# A nanobody against the ribosomal processing protease Prp

The starting design is a nanobody (VHH) that sits with its CDR1 and CDR3 loops against a helix and the neighbouring strands and loops of its target, the ribosomal processing cysteine protease Prp from Aerococcaceae. All structures and binding effects described here are computed rather than measured.

The target sequence: MIKIKGQVDTKGAIRQLELSGHAGAGEYGEDIVCAAVSSQVISVENSLERLVGLPYDVQVDEVAGGYLKLTVPACSNKQQEHDAQVLLRHLVYALEVLADNYPEFIHLKINQAK

The starting nanobody: QVQLQESGGGLVQAGGSLRLSCAASGRGFSRYAVGWFRQAPGKEREFVAAISSDGDSTKYVDSVKGRFTISRDNSKNTVYLEMNSLKPEDTAVYYCGASLFFTEDKVPEELVDYWGQGTQVTVSS

The two are predicted to dock like this:
């Protein structure tokens, strides 16, 4: 089971995405699920850097054993903030499609800030 | 992916009650917070009430506090708005909207992922 947890701030902006676990031990097709999730995350990480130009505001926390935490601080530049949030929403929607297609392997939850 | 259908609107006299339902089809509805919005003729659509995906948090606009109650039953993929002590000012088309991104402090309609078609509520004096 890959567990995907998103956090939004009080304005509904995505600030964190945390991915943990593996699709499953040795099951056929589970490598495809992990690859699909990883491809989406890596693509958006690269795009935040290359297209939005966030020189220091994007953090990736990788720990061995299938853990990744993407943290995107709020940007004072309105265009950068807008572009970052478009990419992050795209990522959440893409991961939702994967969770709907692979409900045995992916669990997605967005935690709404208080 | 999620399709929403409102029901339960109608004509009621002031002081009366109605219960609106927002029924969902499709997968993943339990991931979504749900808000009720309303639009009176000639006015912009406004927030009424919201409920978190797990049902543990609710929010109301001040003008309906104490009169309206939002609830949800995820086993039935349905959110309810119980409207009591209705006033002519409550006359509007009521819409449910589902969002992954609603917060307890801010429920802007720009964050709605899926809208229902609306149900008319008319409160006569």
């Amino acid at each position: 089971m890959i567990k995907i947890k998103g956090q939004v701030d009080t304005k509904g902006a995505i600030r964190q995405l945390e991915l943990s676990g593996h699709a499953g031990a040795g099951e056929y097709g589970e490598d495809i699920v992990c690859a699909a999730v990883s491809s989406q995350v890596i693509s958006v990480e690269n795009s935040l850097e290359r297209l939005v130009g966030l020189p220091y505001d994007v953090q990736v926390d990788e720990v061995a054993g299938g853990y990744l935490k993407l943290t995107v601080p709020a940007c004072s530049n309105k265009q950068q903030e807008h572009d970052a949030q478009v990419l992050l929403r795209h990522l959440v929607y893409a991961l939702e499609v994967l969770a709907d297609n692979y409900p045995e392997f992916i669990h997605l939850k967005i935690n709404q800030a208080k | 992916q999620v399709q929403l259908q409102e029901s339960g609107g109608g004509l009621v006299q002031a002081g009366g009650s109605l219960r609106l339902s927002c029924a969902a089809s499709g997968r993943g509805f339990s991931r979504y917070a749900v808000g009720w919005f309303r639009q009176a003729p000639g006015k912009e659509r406004e927030f009424v009430a919201a409920i978190s995906s797990d049902g543990d948090s609710t929010k109301y606009v001040d003008s309906v506090k104490g009169r309206f109650t939002i609830s949800r039953d995820n086993s039935k993929n349905t959110v309810y708005l119980e409207m009591n002590s209705l006033k002519p000012e409550d006359t509007a088309v009521y819409y449910c909207g589902a969002s992954l991104f609603f917060t307890e402090d801010k429920v802007p309609e720009e964050l709605v992922d899926y809208w229902g078609q609306g149900t008319q509520v008319t409160v006569s004096s």

Numbering runs sequentially along each chain and follows no antibody scheme. In CDR1, the binder's Arg31 forms salt bridges with the target's Glu96 and Asp100 and leans on its Leu108, while binder Tyr32 hydrogen-bonds to Glu96. In CDR3, Phe101 nestles among the target's Ile14, Arg89, Val92 and Tyr93. Binder Thr103 rests on target Thr10, and binder Asp113 hydrogen-bonds to target Tyr93.

## CDR3 beside the target's Arg89

What does aspartate in place of the binder's Leu111 do? It is predicted to strengthen binding. Leucine only grazes the target's Lys11, Gly12 and Arg89, whereas aspartate brings a negative charge to this basic patch and forms a salt bridge with Arg89. Binder Ser53 also gains a backbone hydrogen bond to target Gln112, so the bridge may not be the whole explanation. This becomes the working design.

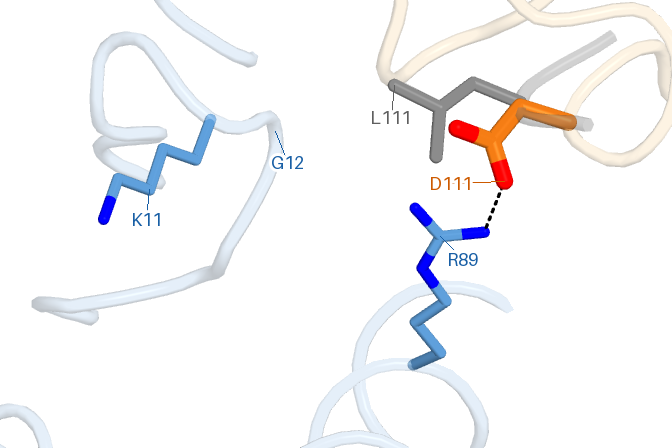
Aspartate in place of Leu111, near target Lys11, Gly12 and Arg89, with the old side chain gray, the new one orange and target residues blue. Only one of the repeated predictions is pictured each time, with dashes for its possible hydrogen bonds; some don't hold up in repeat predictions, and the text doesn't count them.

How does the binder fare with leucine in place of Phe101 and tyrosine in place of Asp105? It is a far poorer predicted binder, and cannot be placed reliably on the target. Phe101 has been lying against target Ile14, Arg89, Val92 and Tyr93, while Asp105 only skims Thr10. Losing the ring is the likelier cause, though the two changes are not separated. Neither is kept.

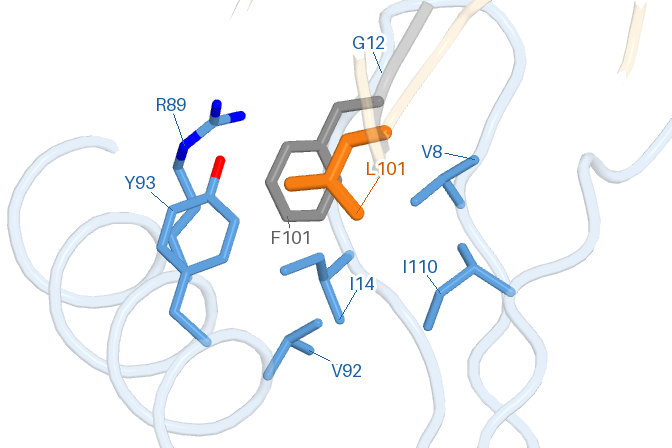
Leucine in place of Phe101, among target Val8, Gly12, Ile14, Arg89, Val92, Tyr93 and Ile110.

## CDR1 and the acidic side of the helix

What happens with lysine in place of the binder's Arg31? The change is predicted to be very harmful. Arginine pairs with both Glu96 and Asp100 of the target, and with lysine no dependable complex emerges. Positive charge alone seems insufficient, perhaps because arginine's broad guanidinium group spans two acids more easily than a single amino group can.

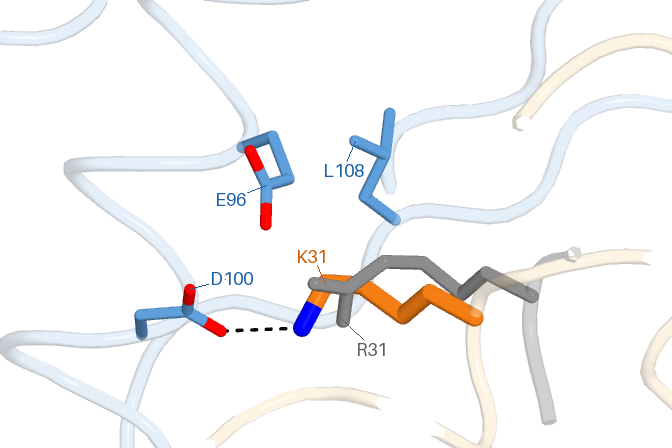
Lysine in place of Arg31, beside target Glu96, Asp100 and Leu108.

And with leucine in place of Arg31? This design is expected to be a much weaker binder, and its position on the target is uncertain. Leucine could in principle keep arginine's contact with target Leu108, but it has no charge to offer Glu96 or Asp100. Arg31 stays.

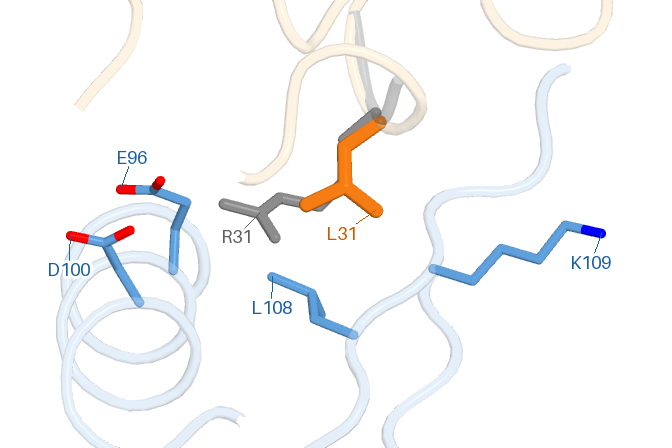
Leucine in place of Arg31, beside target Glu96, Asp100, Leu108 and Lys109.

What if the binder has phenylalanine in place of Tyr32 and lysine in place of Ser99? The pair is predicted to weaken binding greatly, leaving no trustworthy pose, and is dropped. Phenylalanine lacks the hydroxyl with which tyrosine can bond to target Glu96, and lysine puts a long, charged chain where serine only brushes target Gln112. Either could be responsible.

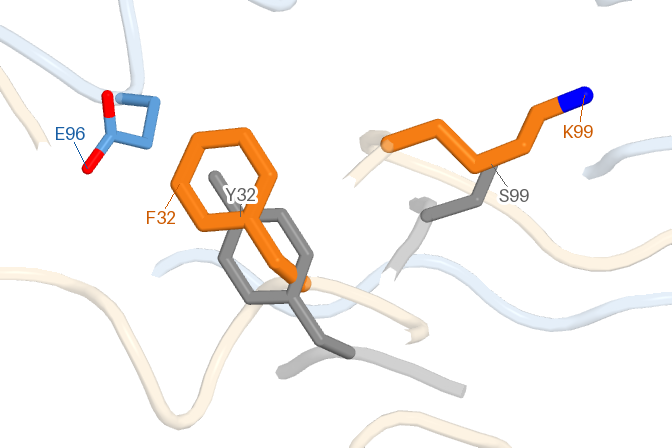
Phenylalanine in place of Tyr32 and lysine in place of Ser99, with target Glu96.

## The centre of CDR3

What comes of phenylalanine in place of the binder's Ser99? The result is a poorer predicted binder, so serine stays. Its faint touch on target Gln112 gives way to a ring with no lasting target contact. Elsewhere, binder Phe101 and Thr103 reach target Ile110 and Lys11 respectively, while binder Glu104 leaves target Lys114. The added bulk may shift the loop without providing a grip of its own.

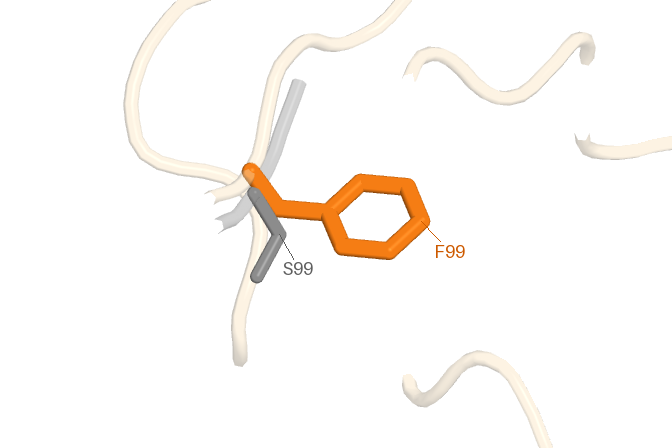
Phenylalanine in place of Ser99, with no target residue close enough to be drawn.

How does threonine in place of the binder's Phe101 compare? It is predicted to be severely harmful. The ring's contacts with target Ile14, Arg89, Val92 and Tyr93 give way to an unresolved arrangement. As a lone change, this shows that the position matters, probably because a small, polar side chain cannot cover such a broad, mostly nonpolar surface.

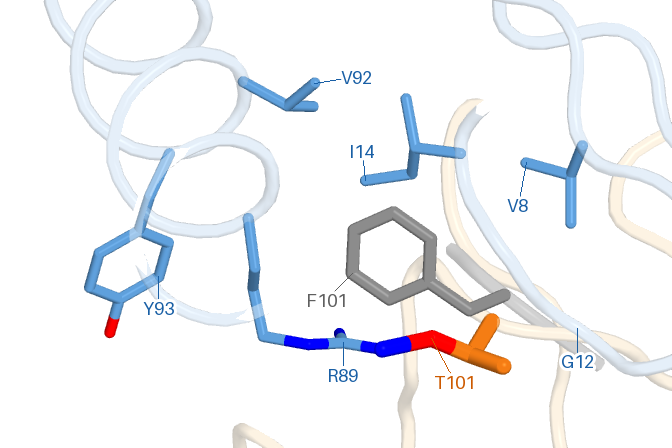
Threonine in place of Phe101, among target Val8, Gly12, Ile14, Arg89, Val92 and Tyr93.

What about tyrosine in place of Leu100 together with leucine in place of Phe101? The nanobody is expected to be a far weaker binder, with no convincing placement. In the working design, binder Leu100 rests on target Tyr93 and makes a backbone hydrogen bond to Gln112. Moving the aromatic ring one position earlier may crowd that spot while underfilling the next, but the effects cannot be told apart.

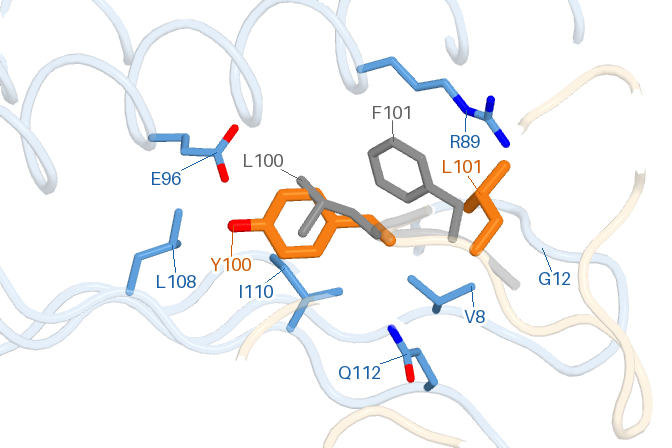
Tyrosine in place of Leu100 and leucine in place of Phe101, laid onto the earlier design's pose near target Val8, Arg89, Glu96, Ile110 and Gln112.

What follows from histidine in place of the binder's Leu100 and aspartate in place of its Phe102? Together they are predicted to weaken binding sharply, and no reliable complex is found. Both replace nonpolar side chains, one lying on target Tyr93 and the other just reaching Gln112. Burying polar groups may be costly here, though neither change can be blamed alone. The working design still differs from the start only by Asp111.

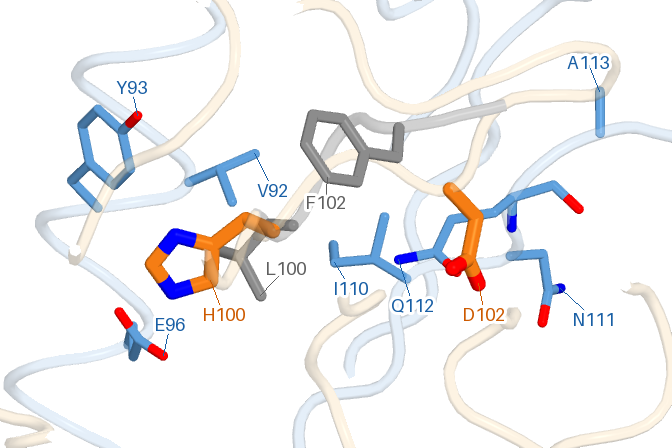
Histidine in place of Leu100 and aspartate in place of Phe102, laid onto the earlier design's pose near target Tyr93, Glu96, Gln112 and Ala113.

## From the helix to the target's C-terminal tail

How does the binder respond to histidine in place of Tyr32 and leucine in place of Phe102? It becomes a better predicted binder. Leu102 settles against target Gln112, which phenylalanine hardly reached, while His32 trades tyrosine's hydrogen bond to target Glu96 for glancing contact with Glu96 and Gln112. Binder Lys59 gains a hydrogen bond to the backbone of target Lys114, and binder Thr103 meets target Lys11. Binder Glu104 leaves Lys114 and bonds backbone to backbone with target Thr10.

The smaller side chains may let the loops seat more closely, though neither earns the credit separately. Both join the working design.

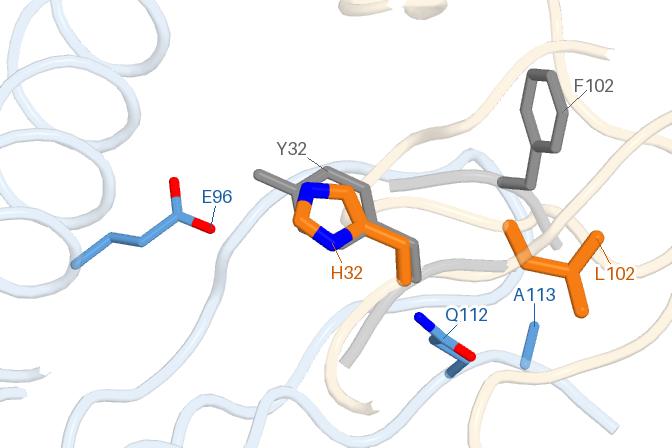
Histidine in place of Tyr32 and leucine in place of Phe102, with target Glu96, Gln112 and Ala113.

What does leucine in place of the binder's Asp111, a return to the starting residue, do? It is predicted to be harmless, with no clear gain either. The salt bridge to target Arg89 becomes a packing contact, and binder Phe101 picks up target Ile110. In this setting the bridge appears dispensable, perhaps because packing compensates. The working design keeps Asp111.

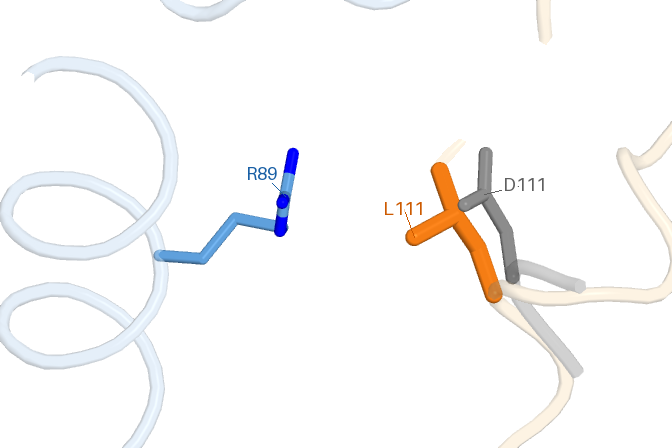
Leucine in place of Asp111, next to target Arg89.

How does lysine in place of Arg31 fare now that the binder carries His32 and Leu102? It is predicted to weaken binding. Lysine holds the salt bridge to target Asp100 and the contact with Leu108, and makes a backbone hydrogen bond to Gln112, but loses Glu96. Binder Arg27 also comes away from Asp100. New contacts, including hydrogen bonds from binder His32 to target Glu96 and from binder Ser57 to the backbone of target Ala113, apparently fail to make up the difference.

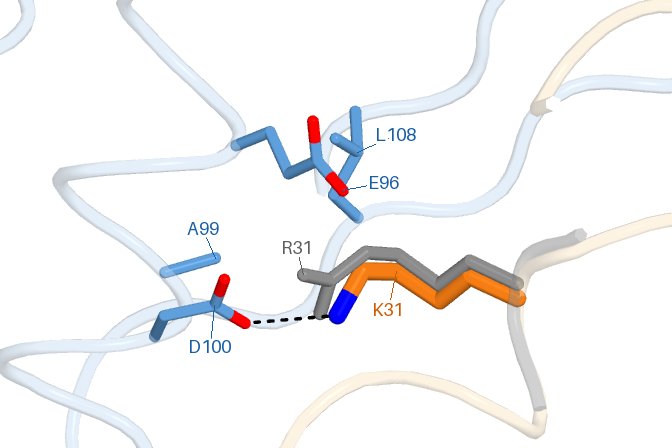
Lysine in place of Arg31, with target Glu96, Ala99, Asp100 and Leu108.

What about phenylalanine in place of the binder's His32? This design is expected to be a weaker binder, so histidine stays. Both rings only brush target Glu96, and phenylalanine loses a faint contact with Gln112. Such small differences do not explain the result, although a ring with no polar group may be a poor neighbour for an acid.

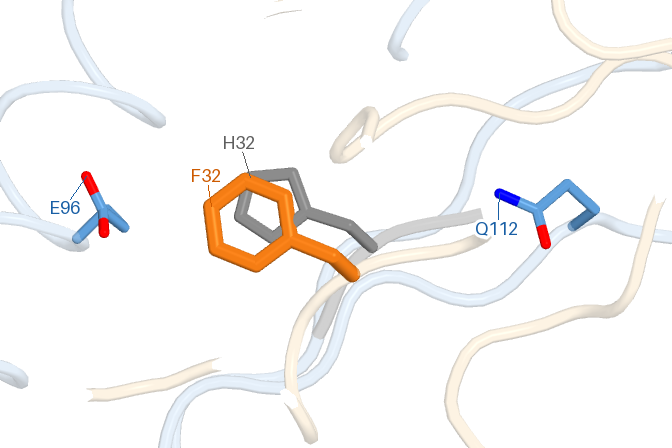
Phenylalanine in place of His32, near target Glu96 and Gln112.

What is the effect of methionine in place of the binder's Leu102? The change is predicted to be helpful. Methionine keeps leucine's contact with target Gln112 and adds a hydrogen bond between its own backbone and that of target Ala113. Since this bond belongs to the main chain, the side chain probably acts indirectly: being flexible and unbranched, it may allow the backbones to approach. Met102 enters the working design.

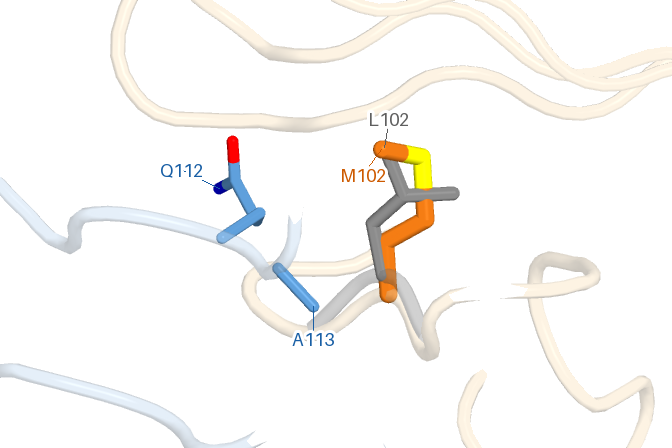
Methionine in place of Leu102, against target Gln112 and Ala113.

How does isoleucine in place of the binder's Leu100 turn out? It gives a poorer predicted binder. Isoleucine retains leucine's contacts with target Tyr93, Glu96 and Gln112 and even adds Val92 and Ile110, but the backbone bond between binder Met102 and target Ala113 disappears. Branching next to the main chain may distort the loop, so that touching more residues brings no net benefit.

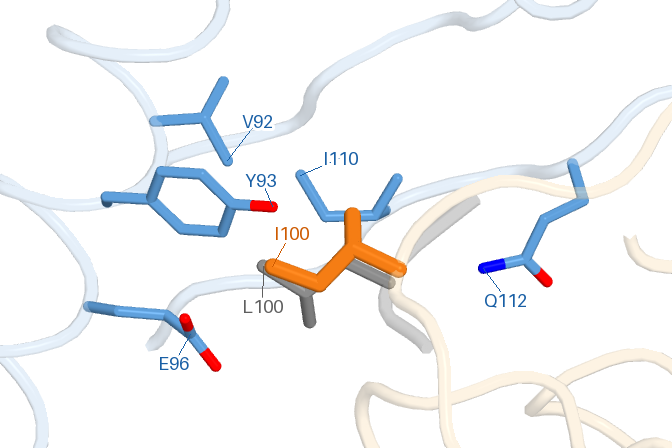
Isoleucine in place of Leu100, among target Val92, Tyr93, Glu96, Ile110 and Gln112.

And asparagine in place of Leu100? That is predicted to weaken binding greatly. Asparagine hydrogen-bonds to target Glu96 and keeps the backbone bond to Gln112, but gives up leucine's packing against Tyr93 and Glu96. Binder Arg31 also stops lying against Glu96, although Phe101 gains target Ile110. Asparagine is close to leucine in shape, which suggests that nonpolar character is what counts here.

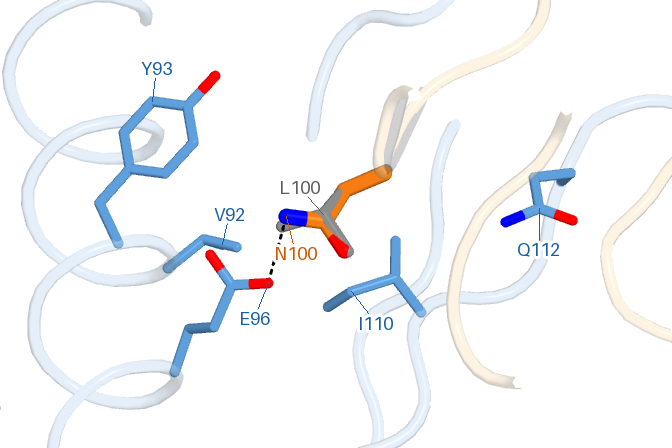
Asparagine in place of Leu100, among target Val92, Tyr93, Glu96, Ile110 and Gln112.

What if the binder has arginine in place of Leu100 and serine in place of Glu104? It is a much poorer predicted binder, and its contacts cannot be assigned with confidence. Arginine puts a long, charged chain where leucine fits against target Tyr93 and Glu96, while serine shortens a residue that rests on target Thr10 and bonds to its backbone. The other results at position 100 cast suspicion on arginine without clearing serine. Leu100 and Glu104 remain.

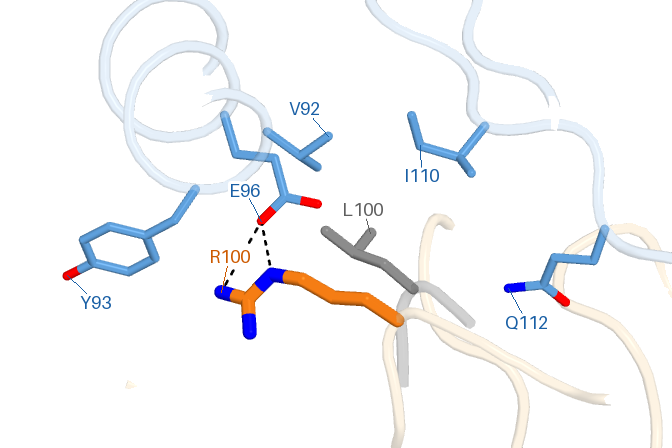
Arginine in place of Leu100, with target Val92, Tyr93, Glu96, Ile110 and Gln112.

With Met102 present, what does lysine in place of the binder's Arg31 do? It is again predicted to be harmful. Lysine keeps target Asp100 and Leu108 but loses both Glu96 and the backbone bond to Gln112, while binder Phe101 gains target Ile110. The repeated loss of Glu96 supports the idea that arginine's value lies in engaging both acids.

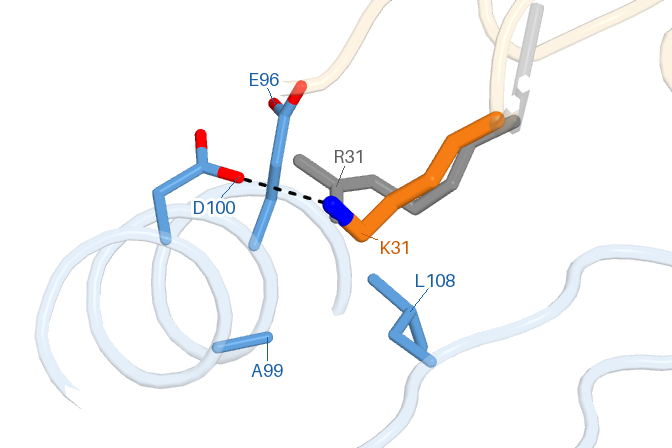
Lysine in place of Arg31, beside target Glu96, Ala99, Asp100 and Leu108.

## CDR2 at the target's Gln112

What happens with glutamine in place of the binder's Ser53? The design is expected to be a weaker binder, so serine stays. Serine hydrogen-bonds to target Gln112 through both backbone and side chain, whereas glutamine merely lies against it. The binder also loses Ala33's contact with Gln112, Arg31's packing against target Glu96 and Lys59's bond to target Lys114. In exchange, binder Asp56 forms a salt bridge with Lys114, and Met102 a backbone bond to Gln112. The longer side chain probably nudges the tail out of its close fit.

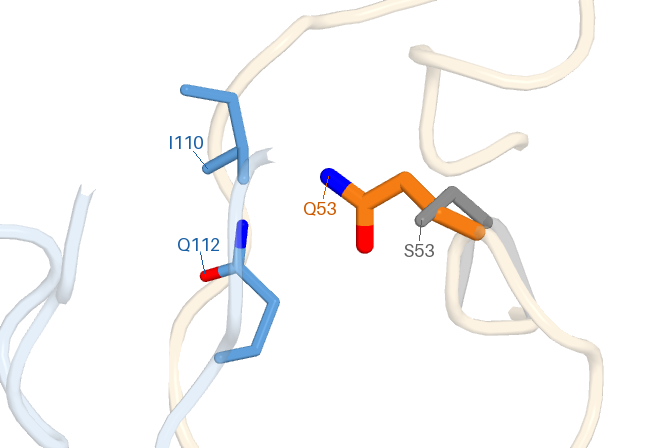
Glutamine in place of Ser53, near target Ile110 and Gln112.

## The interface as a whole

The best design overall has histidine in place of Tyr32, methionine in place of Phe102 and aspartate in place of Leu111. It is a far better predicted binder than the start, and its interface is modelled with confidence.

Its sequence: QVQLQESGGGLVQAGGSLRLSCAASGRGFSRHAVGWFRQAPGKEREFVAAISSDGDSTKYVDSVKGRFTISRDNSKNTVYLEMNSLKPEDTAVYYCGASLFMTEDKVPEEDVDYWGQGTQVTVSS

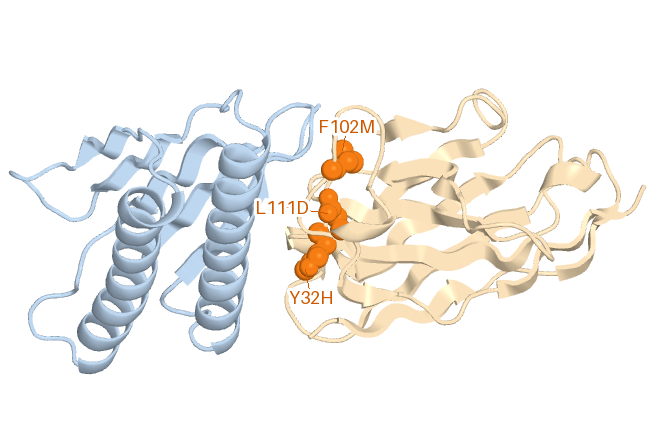
The whole final complex, with the target pale blue, the binder pale orange and the side chains that differ from the start as orange spheres.

The predictions favor a binder anchored by three residues. Arg31 spans the target's acidic Glu96 and Asp100, Leu100 lays a nonpolar side chain against its Tyr93 and Glu96, and Phe101 covers its Val8, Ile14, Arg89, Val92 and Tyr93 with an aromatic ring.

Around these anchors, they favor a close fit to the target's tail, with a small hydrogen-bonding serine at binder position 53 and a flexible methionine at 102. Position 32 does better with histidine, which bonds to target Glu96 in the final model, than with phenylalanine. Position 111 is more tolerant: aspartate is favored at first, but leucine does about as well once His32 and Leu102 are present.

The changes they disfavor in the binder are lysine or leucine at 31, bulk at 53 or 99, polar or beta-branched side chains at 100, and smaller, nonaromatic ones at 101.